# An antibody Fv against Helicobacter ferrous iron transport protein A

The starting design was an antibody Fv that sat over a helix and neighboring loops of ferrous iron transport protein A from Helicobacter. All structures and binding outcomes here are computational estimates, and none was measured.

Target: MTLYEGKKGNNYKITALKTTDTAIKYRLISMGIYKNAQVKLCNHTLKKSTLSVLVGGVQVALRDSEAREIEVCAV

Starting design: VH: EVQLVESGGNLVQPGGSLRLSCEVSGFTISSYLISWVRQAPGQGLEWLSIITLLGTKVYAESVKDRFTISRPDSKNTLYLQMNSLRAEDTGTYFCARTPGGSDGGMDVWGQGTTVTVSS VL: DIQMTQSPSSLSASVGDRVTITCQASQDISTFLNWYQQKPGKAPKLLIYGASNLYTGVSSKFSGSGSGTHFTLTISSLQPEDIATYYCQQFFELPASFGGGTKVEIK

Structure prediction before any mutation:
Amino acid sequence: MTLYEGKKGNNYKITALKTTDTAIKYRLISMGIYKNAQVKLCNHTLKKSTLSVLVGGVQVALRDSEAREIEVCAV
Amino acid sequence: EVQLVESGGNLVQPGGSLRLSCEVSGFTISSYLISWVRQAPGQGLEWLSIITLLGTKVYAESVKDRFTISRPDSKNTLYLQMNSLRAEDTGTYFCARTPGGSDGGMDVWGQGTTVTVSS
Amino acid sequence: DIQMTQSPSSLSASVGDRVTITCQASQDISTFLNWYQQKPGKAPKLLIYGASNLYTGVSSKFSGSGSGTHFTLTISSLQPEDIATYYCQQFFELPASFGGGTKVEIK
Repeated sequence: MTLYEGKKGNNYKITALKTTDTAIKYRLISMGIYKNAQVKLCNHTLKKSTLSVLVGGVQVALRDSEAREIEVCAV
Repeated sequence: EVQLVESGGNLVQPGGSLRLSCEVSGFTISSYLISWVRQAPGQGLEWLSIITLLGTKVYAESVKDRFTISRPDSKNTLYLQMNSLRAEDTGTYFCARTPGGSDGGMDVWGQGTTVTVSS
Repeated sequence: DIQMTQSPSSLSASVGDRVTITCQASQDISTFLNWYQQKPGKAPKLLIYGASNLYTGVSSKFSGSGSGTHFTLTISSLQPEDIATYYCQQFFELPASFGGGTKVEIK
């Protein structure tokens, strides 16, 4: 499943970053989003254009297009 | 001018500790990914650790639980605390910067600092 | 973790020869593969990033190609200043990893 399909309030472990875009991969890694990291899904916006996730105690925003390329499993 | 300068390498006995420093200039340290990389004498390069922009610390399995990377916000210096040192930790230790848009390429390296672990 | 296997581990070639070095990834890493040159006693220098992009200030005698699991670095005409060890490195995922290196010498 992808992080985009995640449920509010649930914790996930990143299993892969599927993006081939250099800038997106750098941004994700820079925020602590990498394989085997744990994140908590906080919110979707009303239009689901962004997600809010908690990474190591810091809340960060992801675009829906980014979240669709982040593979996860429930923890 | 972008520079990274490592220091703190020394001779140390097995089981000992050292703290390496990587002082940067010409850029804001918290705006780039910076890695520690080592090279044993006559051997290849081994990636050791990185600290992310938001402070997440990642380590190679070979040094996990013995080494700690840190980046105090009030300094332009990256640290590597090395505990429980072993003979296989002997080598030259580099810090290297990864800019955005380089596919993880480390574009600027320091000159390295040498650590020797022997009795 | 992703293992990077370089071949050959060493080679000798004549001045003016075309030299090709290969790097194999243990899984698909797309184009997230970088090449470095390291001369004895010096820090590594970035040559190629993203499999095929020449880093600023690097001679066009160097070129890179490949995607997925198989990558090559080519030196179009070997010269004495190219004596070095060459490393590939993946940044597809953390932890990052280097290949074992290829030592290039002149006959």

HC and LC mark the antibody's heavy and light chains, each numbered sequentially rather than by an antibody scheme. Residues without a chain label belong to the target.

HC Leu33 and HC Thr98 met Tyr26 on the helix, while HC Asp103 hydrogen-bonded to Thr22. CDR-H2 lay across Ser30, Met31 and Tyr34. LC Phe32 covered Thr20, Thr22 and Lys25, and CDR-L3 touched Lys25, Ile29 and Tyr34, with LC Glu93 forming a salt bridge to Lys35.

## CDR-H2 and the tip of CDR-H3

HC T52L raised predicted affinity. HC Thr52 had rested against Ser30, whereas the longer leucine reached Tyr34, whose ring plausibly suited a nonpolar partner. HC Leu33 gained contact with Ser30 and LC Phe91 with Tyr26, although HC Leu54 lost a backbone hydrogen bond to Ser30. This became the working design.

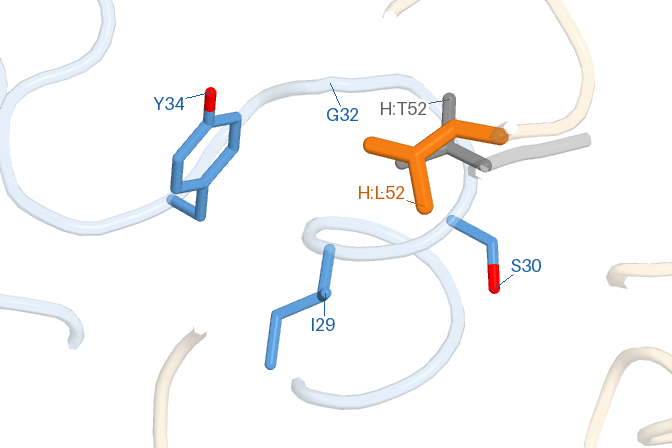
HC T52L near Ile29, Ser30, Gly32 and Tyr34, with the old side chain gray, the new one orange and target residues blue. Throughout, dashed lines are the polar contacts of just the one model drawn; the text follows the consensus of the predictions, so the two can differ.

HC G101E left predicted affinity about the same. The glycine in CDR-H3 had only grazed Ala23 and Tyr26, and the glutamate made no lasting contact with the target, so its charge apparently found no partner. The glycine was retained.

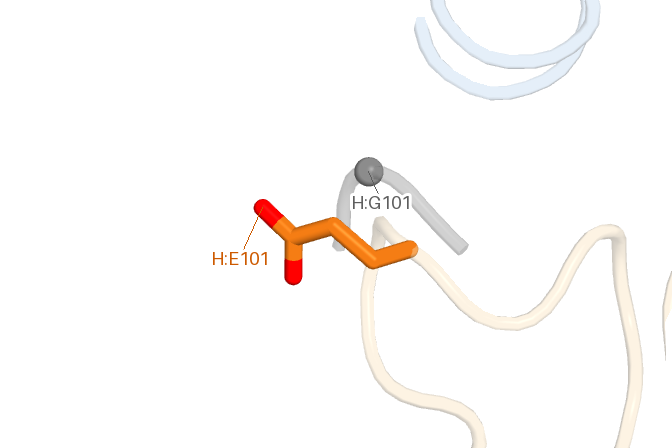
HC G101E, with the old binder laid onto the new pose and no target residue close enough to draw.

HC T56Q was computed to be favorable. The threonine had just brushed Gly32 and Tyr34, but glutamine lay against Gly32 and hydrogen-bonded to the backbone of Met31. Backbone carbonyls at the end of a helix often lack partners, and a long amide side chain probably suited that setting. The mutation joined the working design.

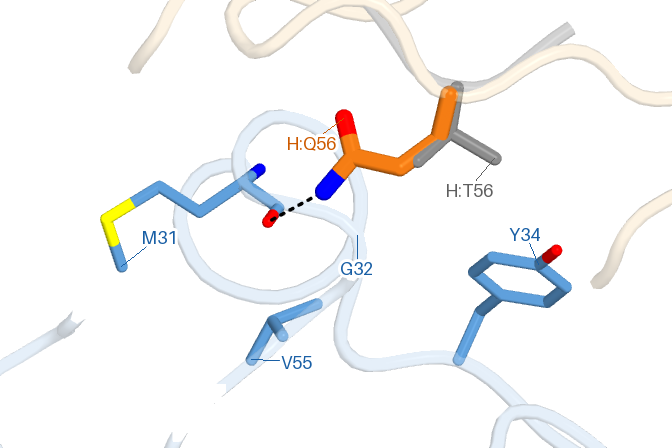
HC T56Q beside Met31, Gly32, Tyr34 and Val55.

## CDR-H2 and the light-chain edge

With HC L52T + LC E93D, predicted affinity fell sharply. The working design had HC Leu52 on Tyr34 and LC Glu93 paired with Lys35, but the mutant could not be placed on the target with confidence. Shortening both side chains may have weakened the hold on that loop, though neither mutation could be blamed individually. The pair was discarded.

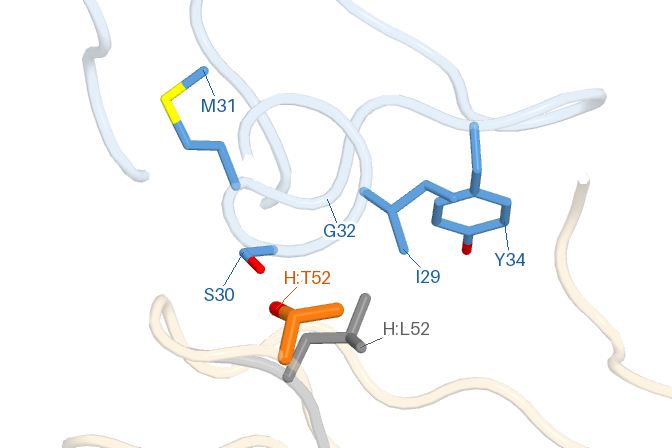
The HC L52T mutation of the pair, with Ile29, Ser30, Met31, Gly32 and Tyr34.

LC F32H was predicted to impair binding. Phenylalanine had spanned Thr22 and Lys25, while histidine touched only Lys25. LC Phe91 also came off Tyr26, although the HC Thr98 backbone gained a hydrogen bond to that tyrosine. The smaller, more polar ring seemed a poorer cover for the start of the helix, and phenylalanine stayed.

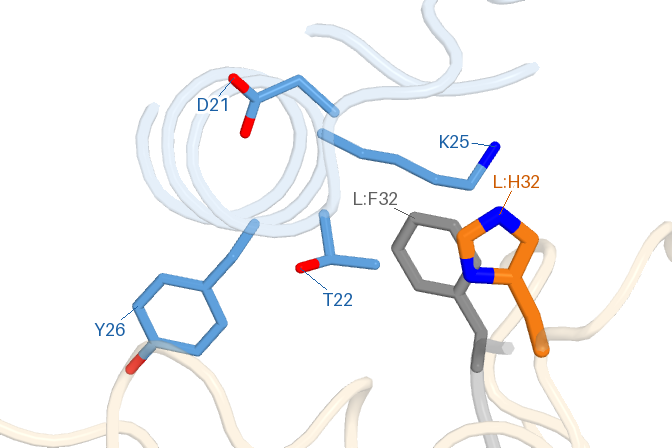
LC F32H next to Asp21, Thr22, Lys25 and Tyr26.

HC L52T + HC Q56N lowered predicted affinity. HC Thr52 sat on Ser30 instead of Tyr34, and the shorter HC Asn56 bonded to the backbone of Gly32 instead of Met31 while touching Tyr34. Backbone hydrogen bonds to Tyr26 and Ser30 returned, but HC Leu54 left Val58 and LC Phe32 left Thr22. The longer pair apparently fitted better and was kept.

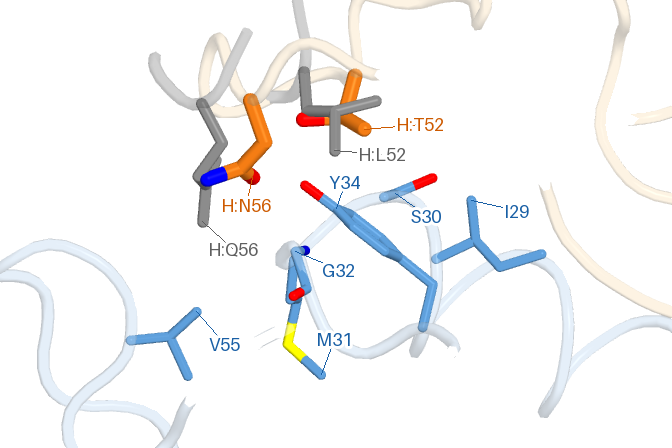
HC L52T + HC Q56N among Ile29, Ser30, Met31, Gly32, Tyr34 and Val55.

## CDR-H3 and the light-chain aromatics

Predicted affinity rose with HC T98S + HC P99S. HC Thr98 had pressed on Tyr26 and the HC Pro99 backbone had hydrogen-bonded to it, yet both serines only skimmed it. New contacts appeared elsewhere, from HC Asp103 to Ala23 and from LC Phe32 to Thr20 and Asp21. A less bulky, more flexible loop may have let the Fv settle closer, but the individual contributions were not separated. Both mutations were carried forward.

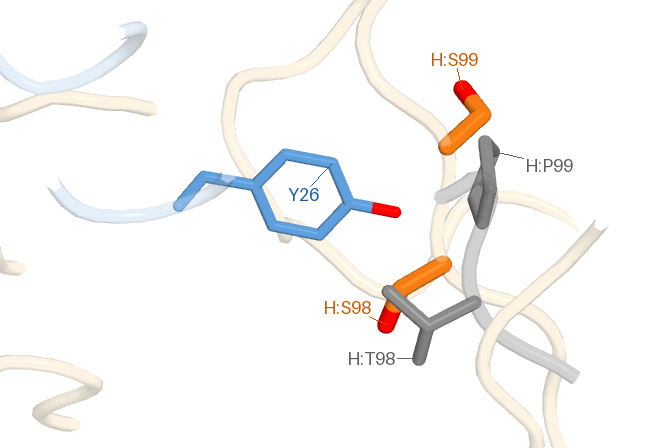
HC T98S + HC P99S alongside Tyr26.

LC F32H, made on this new background, was computed to be unfavorable. Histidine kept Thr22 and Lys25 but gave up Thr20 and Asp21. HC Asp103 traded its Thr22 hydrogen bond and Ala23 contact for a salt bridge to Lys25. That charge pair evidently did not make up for the losses, which again suggested a need for the broader nonpolar ring. Phenylalanine remained.

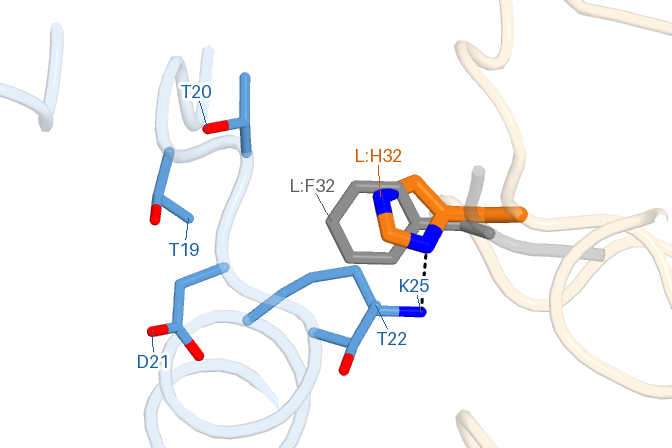
LC F32H with Thr19, Thr20, Asp21, Thr22 and Lys25.

LC F92Y made no appreciable difference to predicted binding. Both aromatic residues lay against Lys25 and hydrogen-bonded to it through their backbone. The added hydroxyl gained no contact, and the working design was unchanged.

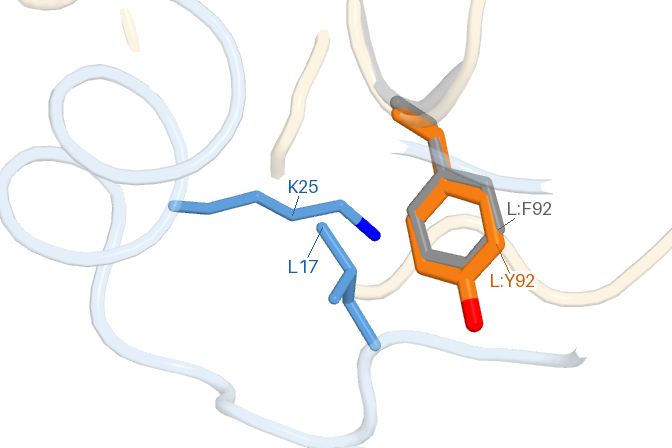
LC F92Y near Leu17 and Lys25.

## Around the Tyr34 and Lys35 loop

On its own, HC L52T reduced predicted affinity. Threonine touched Gly32 in place of Tyr34. HC Gln56 shifted onto Tyr34, giving up Gly32 and its bond to the Met31 backbone. The leucine, which was kept, therefore seemed both to cover the tyrosine and to help position the glutamine. The reversion probably contributed to the earlier paired losses as well.

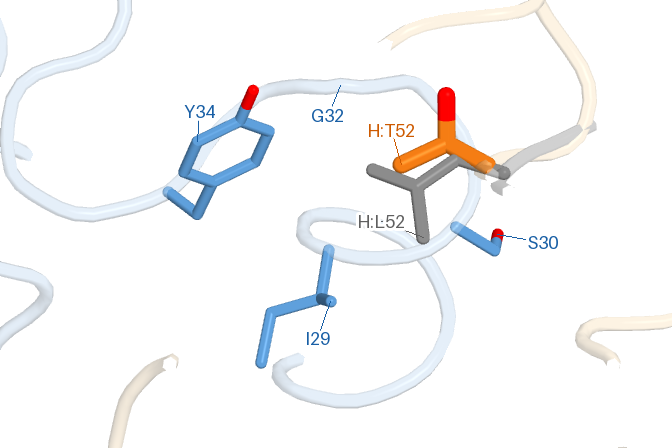
HC L52T facing Ile29, Ser30, Gly32 and Tyr34.

LC E93Y was predicted to impair binding severely. Tyrosine could lie against Lys35 but could not replace the glutamate's salt bridge. LC Phe92 also lost its backbone bond to Lys25, and contacts with Asp21 and Ala23 disappeared. Charge pairing likely anchored this edge, and the earlier result with aspartate hinted that reach mattered too. Glutamate stayed.

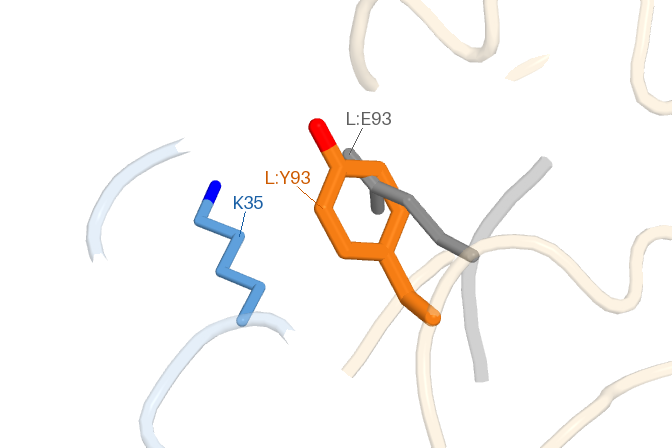
LC E93Y against Lys35.

## The heavy chain around Tyr26

HC L33T was predicted to improve binding. Threonine preserved the leucine's contacts with Tyr26 and Ser30 and added a hydrogen bond to Tyr26. HC Ser98 now rested on that tyrosine, and HC Leu52 also reached Ser30. A compact hydroxyl-bearing side chain presumably supplied a polar partner while leaving room for its neighbors. This became the working design.

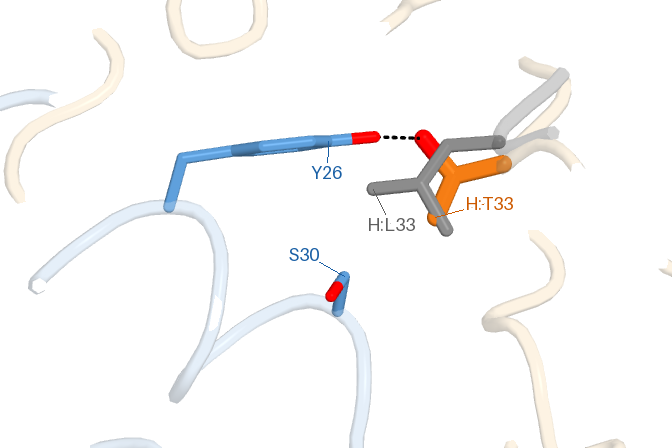
HC L33T beside Tyr26 and Ser30.

HC S99L + HC D103F caused a large fall in predicted affinity. HC Ser99 had lightly touched Tyr26, whereas leucine found no stable contact. HC Phe103 lay by Ile29 and Ser30, far along the helix from the aspartate's partners Thr22 and Ala23. The HC Thr33 bond to Tyr26 vanished too. Together, the bulky replacements seemed to displace CDR-H3, and neither was adopted.

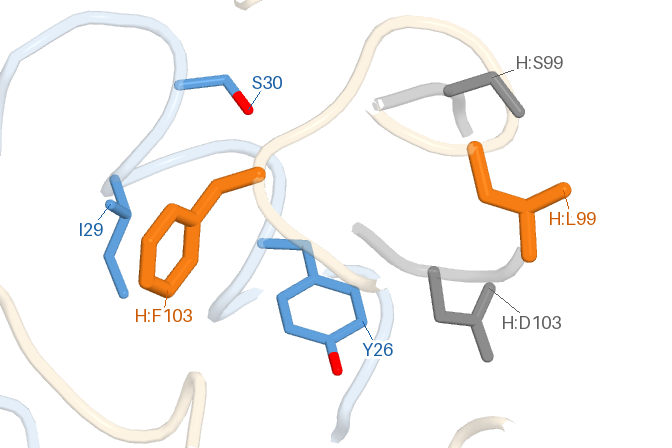
HC S99L + HC D103F with Tyr26, Ile29 and Ser30, the old binder laid onto the new pose.

HC S98L was computed to be strongly unfavorable. Serine had fitted against Tyr26, but leucine made no consistent target contact, and HC Asp103 lost both Thr22 and Ala23. HC Ser102 picked up Ala23 instead. The site probably had too little room for leucine, forcing the loop to rearrange, so serine was retained.

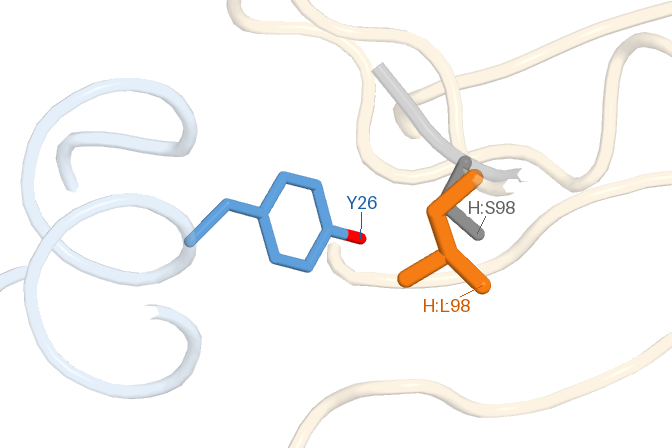
HC S98L next to Tyr26.

## The flanks of the helix

Predicted affinity dropped steeply with HC L52Q + HC G100L. HC Gln52 kept Ser30 and bonded to the Ile29 backbone but abandoned Tyr34. HC Leu100 lay on Tyr26 and Arg27, where glycine had only brushed Tyr26. Losing the nonpolar cover on Tyr34 was a plausible cause, though the pair did not isolate it. Both mutations were dropped.

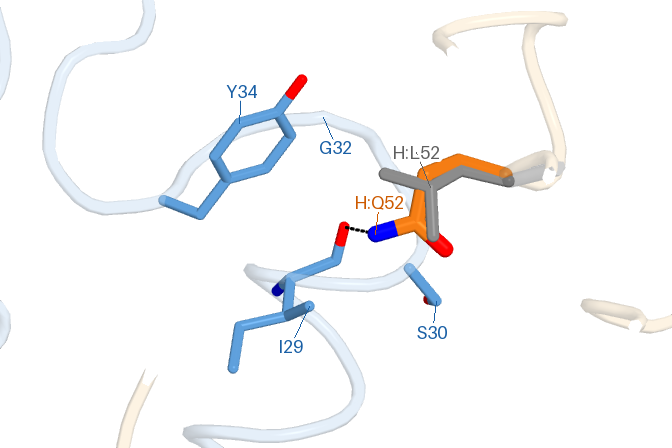
The HC L52Q mutation of the pair, with Ile29, Ser30, Gly32 and Tyr34.

LC G50I was predicted to weaken binding. The CDR-L2 glycine had hardly reached Thr22. Isoleucine made firm contact, but HC Asp103 lost its hydrogen bond there along with its packing on Thr22 and Ala23. The branched side chain likely crowded out a more useful partner, and glycine stayed.

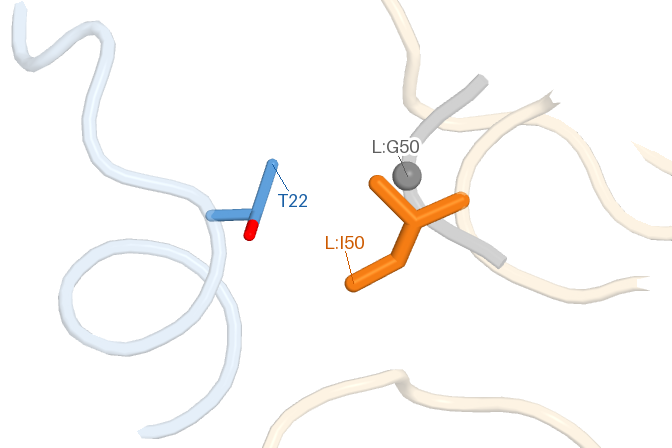
LC G50I at Thr22.

With HC G100F, predicted affinity was essentially unchanged, and the mutation was not kept. The ring lay on Tyr26 and Arg27, well beyond the glycine's slight touch, so the contacts did not explain the flat result. Tolerance of bulk here pointed toward HC L52Q as the main problem in the earlier pair, although leucine at HC position 100 was never tested alone.

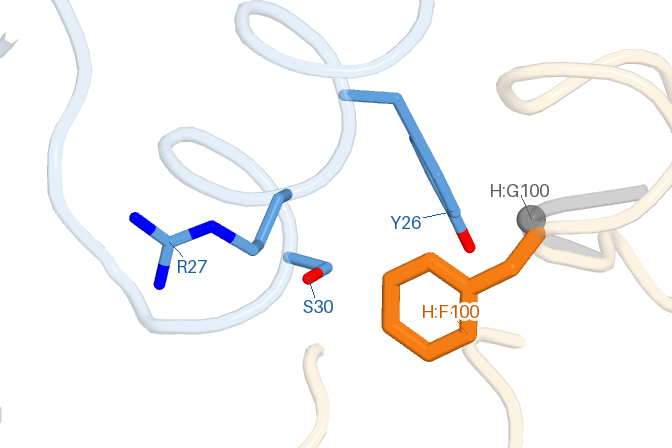
HC G100F near Tyr26, Arg27 and Ser30.

## The whole interface

The best design carried HC L33T + HC T52L + HC T56Q + HC T98S + HC P99S, with the light chain unchanged. Its predicted binding was far better than that of the starting design, and its interface was modelled with confidence.

Final design: VH: EVQLVESGGNLVQPGGSLRLSCEVSGFTISSYTISWVRQAPGQGLEWLSIILLLGQKVYAESVKDRFTISRPDSKNTLYLQMNSLRAEDTGTYFCARSSGGSDGGMDVWGQGTTVTVSS VL: DIQMTQSPSSLSASVGDRVTITCQASQDISTFLNWYQQKPGKAPKLLIYGASNLYTGVSSKFSGSGSGTHFTLTISSLQPEDIATYYCQQFFELPASFGGGTKVEIK

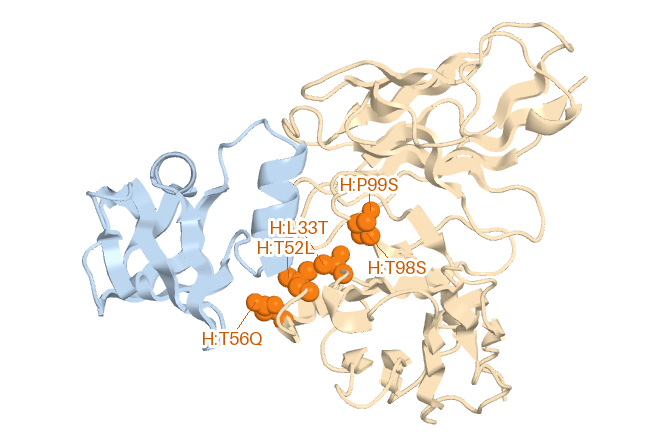
The final complex, with the target pale blue, the binder pale orange and side chains that differ from the start as orange spheres.

The predictions favored small polar residues around the target's Tyr26: threonine at HC 33 to hydrogen-bond with it, and serines at HC 98 and 99, supported only as a pair. Past the end of the helix they favored reach, with HC Leu52 covering Tyr34 and HC Gln56 bonding to the Met31 backbone. At the edges they favored LC Glu93 paired with Lys35, LC Phe32 spread from Thr20 to Lys25, and HC Asp103 left free to bond with Thr22.

They disfavored threonine at HC 52, histidine at LC 32, loss of the negative charge at LC 93, and bulk at HC 98 or LC 50. Larger side chains at HC 100, HC 101 and LC 92 brought no predicted gain. A new contact was generally not worth having if it displaced the partners of Thr22, Tyr34 or Lys35.